Client: The target is the toxin CcdB from Caulobacteraceae: MVIRQFDLFANPSPRSRDEAPYIVVLQSHHAGDLPTIVVAPVYRRETFEVLTRLSVAIESRGHSLVVSIPELVAINIALLHRRSGSLAEHEDAIRRALDRLFTGF

The starting nanobody is: QVQLQESGGGLVQAGGSLRLSCAASGYIDENYVMAWYRQAPGKEREFVAAILGEAFRYYADSVKGRFTISRDNAKNTVYLQMNSLKPEDTAVYYCAAIRLGREITKYYWGQGTQVTVSS

Consultant: All structures and binding effects here are computed estimates that still need testing by experiment.

Client: Numbering sequentially along each chain, the first candidate changes binder Glu30 to Gln and Leu100 to Gln. Glu30, in CDR1, has no stable contact, while Leu100, in CDR3, rests against target Leu72 and Leu101. Should this pair be avoided?

Consultant: Yes, predicted binding drops sharply, and no reliable bound arrangement emerges. A polar amide probably suits those target leucines poorly, though the pair doesn't isolate that effect.

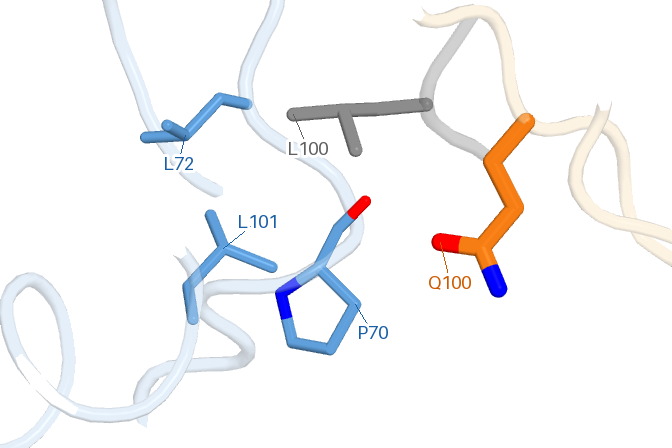
Binder Leu100 to Gln, overlaid on the earlier pose, with the old side chain gray, the new one orange, and target Pro70, Leu72 and Leu101 blue. Only one of the repeated predictions is pictured each time, with dashes for its possible hydrogen bonds; a bond that most other predictions lack is treated as absent in the text.

Client: Binder Phe56, in CDR2, lies against target Leu26, Gln27 and Val38. Does the Phe56 to Ser candidate bind less well than the running best?

Consultant: Yes, it is predicted to bind less well. Its placement is uncertain, but small, polar serine is unlikely to cover this largely hydrophobic patch as the ring does.

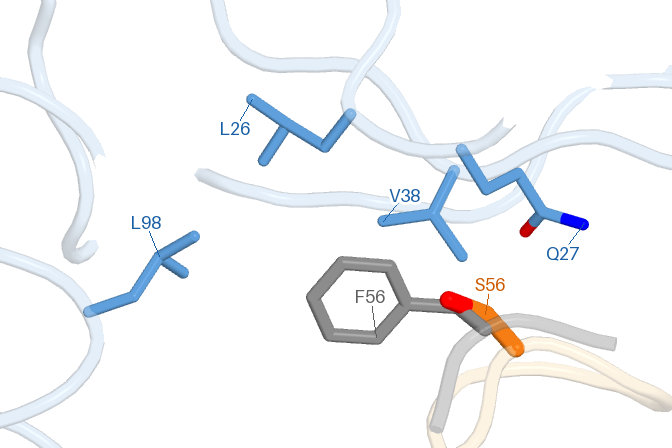
Binder Phe56 to Ser, with target Leu26, Gln27, Val38 and Leu98.

Client: I'm thinking about Glu30 to Ser for the binder, where the glutamate has no lasting contact. Worth it?

Consultant: Not for binding; no change is expected. Serine doesn't engage the target either, which suggests this position contributes little.

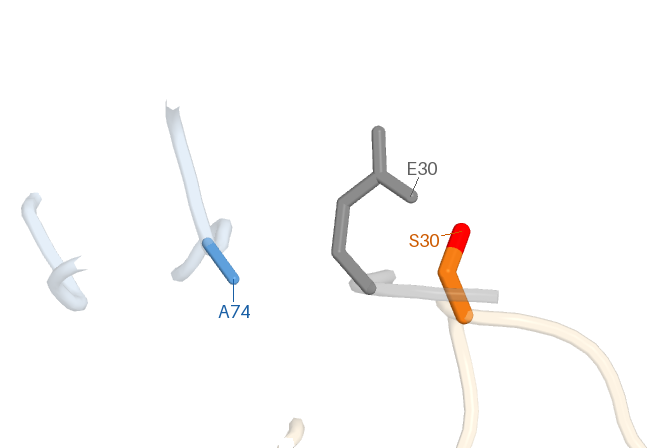
Binder Glu30 to Ser, with target Ala74.

Client: Another candidate combines binder Glu30 to Ser with Gly101 to Ser. Gly101, in CDR3, forms a backbone-to-backbone hydrogen bond with target Pro70. Should I avoid that combination?

Consultant: Not necessarily; it's predicted to be neutral. Ser30 still has no stable contact, and Ser101 keeps the bond, plausibly because it needs no particular side chain. The start remains the running best.

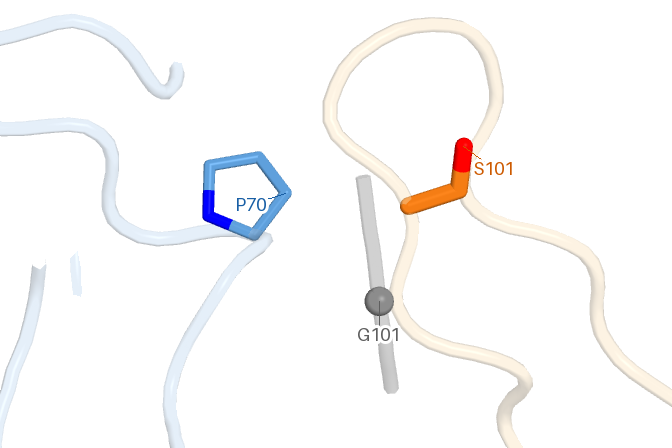
Binder Gly101 to Ser, with target Pro70.

Client: Take binder Phe56 to Ile with Tyr107 to Glu. Phe56 covers target Leu26, Gln27 and Val38, and Tyr107, in CDR3, leans on target Phe105. Does this candidate bind less well?

Consultant: Yes, far less well by prediction, with no dependable pose. Branched isoleucine may fit worse than a flat ring, and glutamate would put charge beside a hydrophobic residue. Either or both could be responsible.

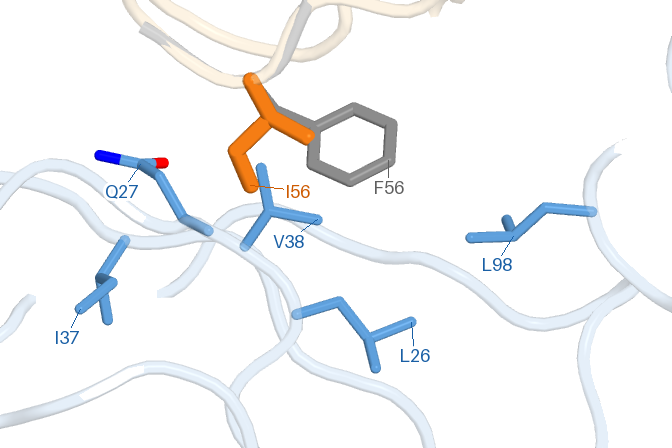
Binder Phe56 to Ile, overlaid on the earlier pose, with target Leu26, Gln27, Ile37, Val38 and Leu98.

Client: Binder Leu52, in CDR2, touches target Val38 and Leu72, while binder Arg102, in CDR3, lies against target Glu71 in a salt bridge. Is Leu52 to Ser with Arg102 to His worth it?

Consultant: Probably not; binding is predicted to fall steeply. The complex can't be modelled with confidence. Serine gives up hydrophobic bulk, and histidine is shorter than arginine and mostly uncharged, so both could contribute.

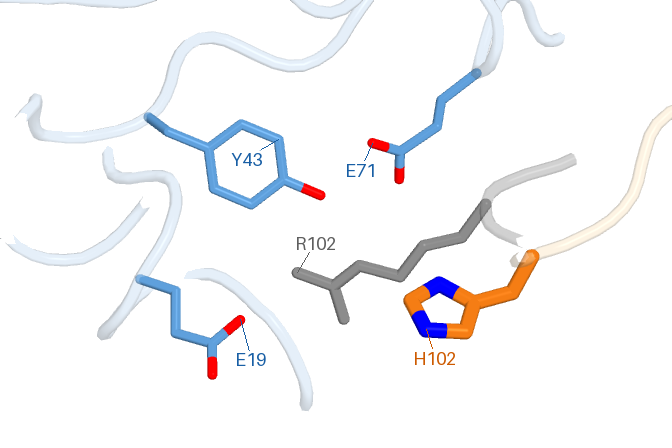
Binder Arg102 to His, overlaid on the earlier pose, with target Glu19, Tyr43 and Glu71.

Client: Should binder Tyr107 to Leu be avoided, given that the tyrosine sits against target Phe105?

Consultant: No, it greatly boosts predicted binding, and this candidate becomes the running best. Leu107 only grazes target Phe105, but binder Ile98 now presses against that ring. The smaller side chain may give Phe105 room to settle into the nanobody's hydrophobic surface.

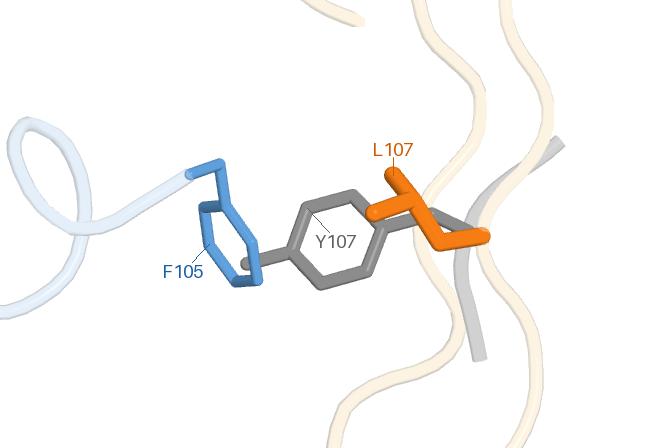
Binder Tyr107 to Leu, with target Phe105.

Client: With Leu107 carried forward, consider binder Asn31 to Leu and Glu54 to His. Asn31, in CDR1, brushes target Val73 and Ala74. Glu54, in CDR2, touches target Leu34 and Thr36, hydrogen bonding to that threonine's backbone and side chain. Does this bind less well than the running best?

Consultant: Yes, computed binding is weaker. Leu31 has no lasting contact, and His54 keeps the packing without the hydrogen bonds. Losing them may be the cost, though the edits aren't separated. Elsewhere, binder Arg45 gains a hydrogen bond to the backbone of target Phe105, and binder Lys64 is no longer near the like-charged target Arg95, apparently without compensating.

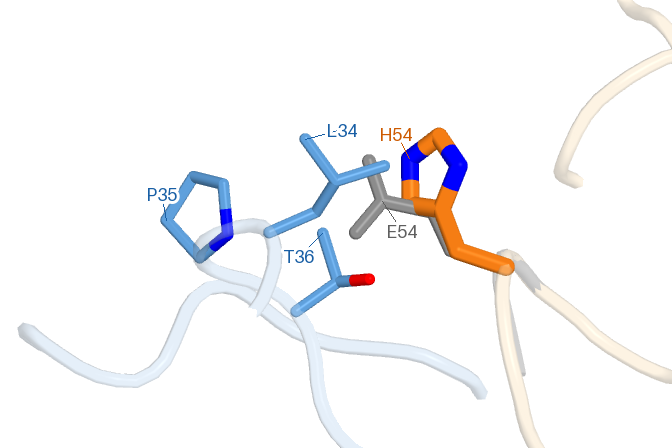
Binder Glu54 to His, with target Leu34, Pro35 and Thr36.

Client: I'm considering binder Asn31 to Trp alone, replacing that light touch on target Val73 and Ala74. Worth it?

Consultant: Not for binding; about the same is expected. Tryptophan reaches target Glu71, Leu72 and Val73, and binder Lys64 again leaves the vicinity of target Arg95. The contacts don't explain why no gain follows.

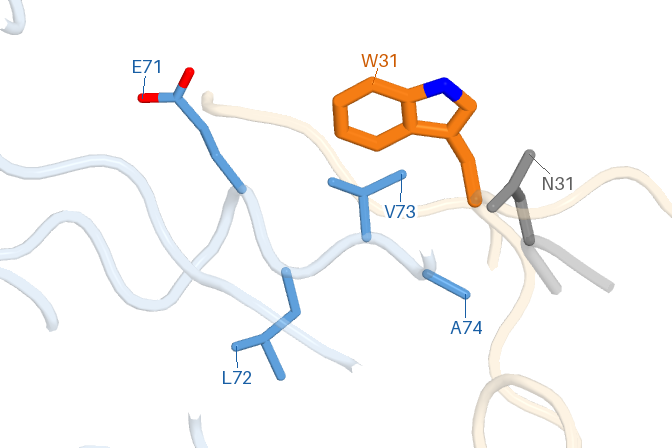
Binder Asn31 to Trp, with target Glu71, Leu72, Val73 and Ala74.

Client: Binder Ala55, in CDR2, just reaches target Gln27, and binder Leu100 contacts target Leu72 and Leu101. Should Ala55 to Thr with Leu100 to Val be avoided?

Consultant: Not necessarily; the prediction is neutral, so neither is kept. Thr55 hydrogen bonds to target Gln27, but Val100 retains only target Leu72, and binder Tyr58 loses a hydrogen bond to target Asp99. Gains and losses may cancel.

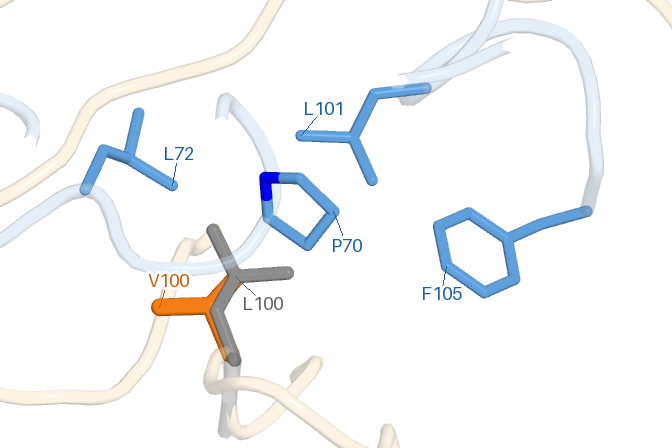
Binder Leu100 to Val, with target Pro70, Leu72, Leu101 and Phe105.

Client: What about binder Gly101 to Ser alone, at the backbone bond to target Pro70? Does it bind less well than the running best?

Consultant: No, about as well, according to the prediction. This time Ser101 makes no stable contact, so that hydrogen bond may be dispensable. Glycine stays.

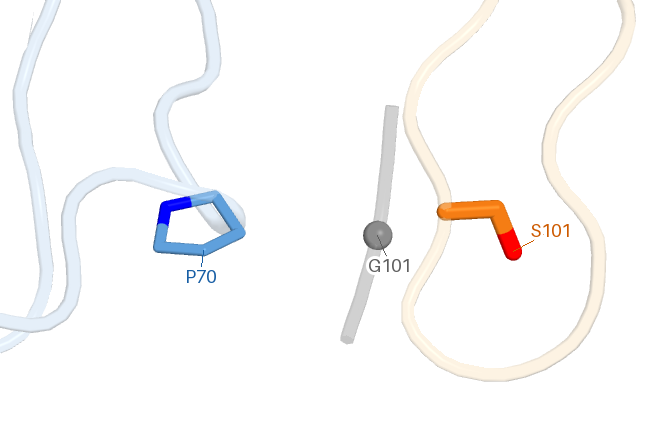
Binder Gly101 to Ser, shown with target Pro70.

Client: Binder Gly53, in CDR2, lightly touches target Ala74. Would Gly53 to Phe be worth it?

Consultant: Probably not; a large fall in binding is predicted. The ring does contact target Val38, Val73 and Ala74, so added contact alone is a poor guide. Perhaps it crowds the interface, or the loop needs a backbone shape that glycine adopts more easily.

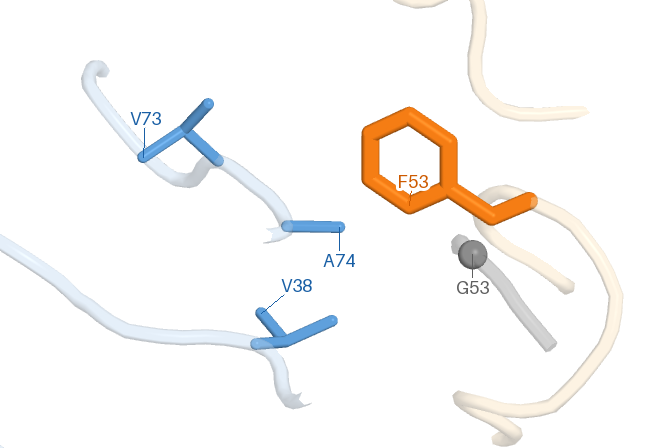
Binder Gly53 to Phe, with target Val38, Val73 and Ala74.

Client: Should I avoid binder Phe56 to Thr, where the ring spans target Leu26, Gln27 and Val38?

Consultant: Yes, modelled binding drops a long way. Threonine touches only target Gln27, leaving the hydrophobic residues. Together with the serine result, this suggests the patch needs a large nonpolar side chain.

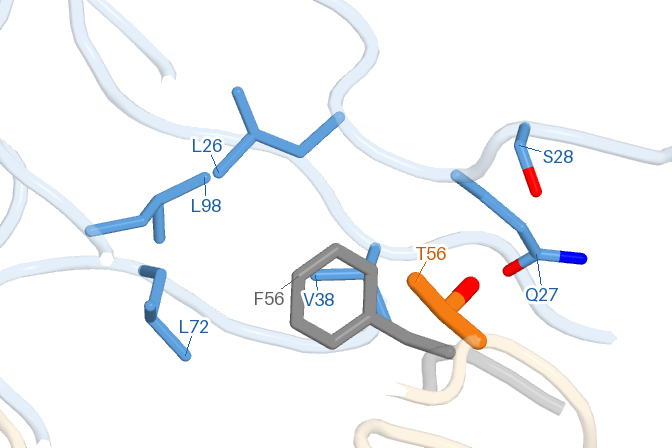
Binder Phe56 to Thr, with target residues including Leu26, Gln27 and Val38.

Client: Binder Leu100 meets target Leu72 and Leu101, and binder Leu107 skims target Phe105. Does a candidate with Leu100 to Ile and Leu107 to Trp bind less well?

Consultant: Yes, it is expected to bind much less well, and its position on the target is unresolved. Tryptophan may take back the room that replacing tyrosine seems to open, but isoleucine's different branching could also hurt.

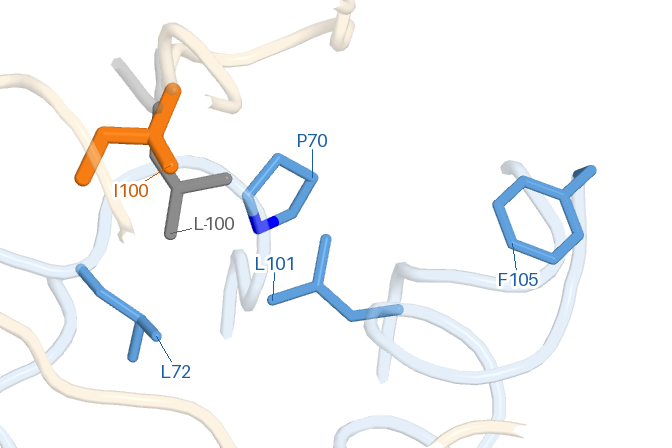
Binder Leu100 to Ile, with target Pro70, Leu72, Leu101 and Phe105.

Client: I'm thinking about Leu52 to Met with Ala55 to Ser for the binder. Leu52 rests on target Val38 and Leu72, and Ala55 grazes target Gln27. Worth it?

Consultant: Probably, yes. A gain in binding is predicted, and both edits join the running best. Met52 keeps those contacts and adds target Val73, while Ser55 hydrogen bonds to target Gln27. Flexible methionine may follow the hydrophobic surface better, and a hydroxyl suits the glutamine's amide, but neither edit can be credited alone.

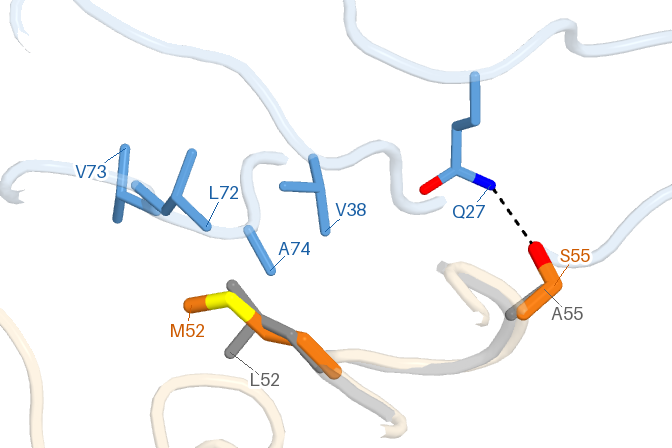
Binder Leu52 to Met and Ala55 to Ser, with target Gln27, Val38, Leu72, Val73 and Ala74.

Client: Binder Tyr58, in CDR2, lies against target Leu98, Asp99 and Phe102, and hydrogen bonds to Asp99 and the backbone of target Arg95. Should Tyr58 to Asn be avoided?

Consultant: Yes, predicted binding drops heavily, and no trustworthy pose remains. Asparagine can hydrogen bond, but probably lacks both the reach of tyrosine's hydroxyl and the packing surface of its ring.

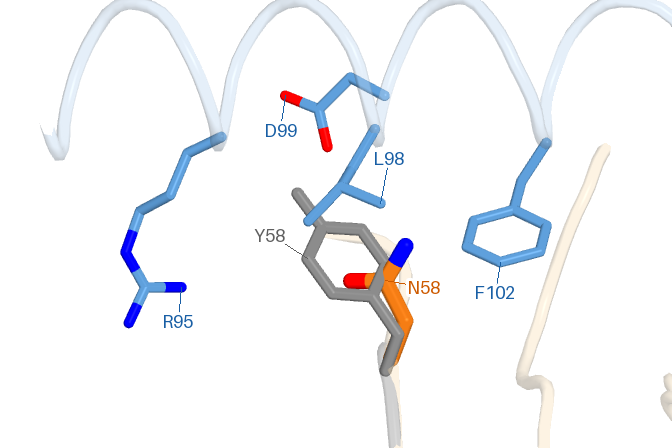
Binder Tyr58 to Asn, overlaid on the earlier pose, with target Arg95, Leu98, Asp99 and Phe102.

Client: Binder Arg102 sits against target Glu71 and forms a salt bridge with it. Does the Arg102 to Ile candidate bind less well than the running best?

Consultant: Yes, far less well in the prediction, and the nanobody can't be placed reliably. Isoleucine cannot pair with a carboxylate, so the lost salt bridge is the likely cause. That also fits the earlier candidate with histidine here.

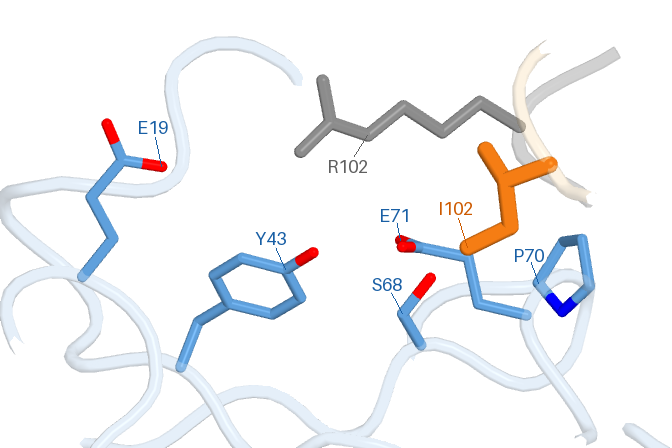
Binder Arg102 to Ile, overlaid on the earlier pose, with target Glu19, Tyr43, Ser68, Pro70 and Glu71.

Client: Which design is best overall?

Consultant: The one carrying Leu52 to Met, Ala55 to Ser and Tyr107 to Leu. It is predicted to bind far better than the start, with a confidently modelled interface. Its sequence is: QVQLQESGGGLVQAGGSLRLSCAASGYIDENYVMAWYRQAPGKEREFVAAIMGESFRYYADSVKGRFTISRDNAKNTVYLQMNSLKPEDTAVYYCAAIRLGREITKLYWGQGTQVTVSS

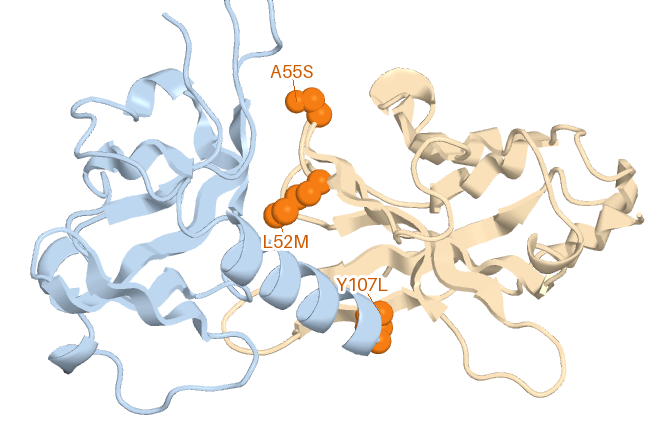
The whole final complex, with the target pale blue, the binder pale orange and the side chains that differ from the start as orange spheres.

Client: So what does this target want from a binder?

Consultant: The predictions favor a well-fitted hydrophobic surface supported by specific polar contacts. Target Phe102 is surrounded by binder Val33, Phe47, Ala50 and Tyr58, and target Phe105 by binder Tyr37, Ile98, Ile104 and Trp109. Binder Tyr37 and Arg45 hydrogen bond to the backbones of those phenylalanines, respectively. Of these binder residues, only Tyr58 is probed by an edit, and it seems to need its long aromatic side chain.

Elsewhere in CDR2, the predictions favor Phe56 over target Leu26 and Val38, Met52 together with Ser55, and glycine at 53. Glu54, bonded to target Thr36, is probably worth keeping. In CDR3, they favor a nonpolar residue such as leucine at 100, arginine at 102 facing target Glu71, and leucine over tyrosine at 107.

They argue against small polar residues at binder positions 56 and 58, bulk at 53, losing the positive charge at 102, and probably large rings at 107. Binder positions 30, 31 and 101 tolerate the single edits made there, without any predicted gain.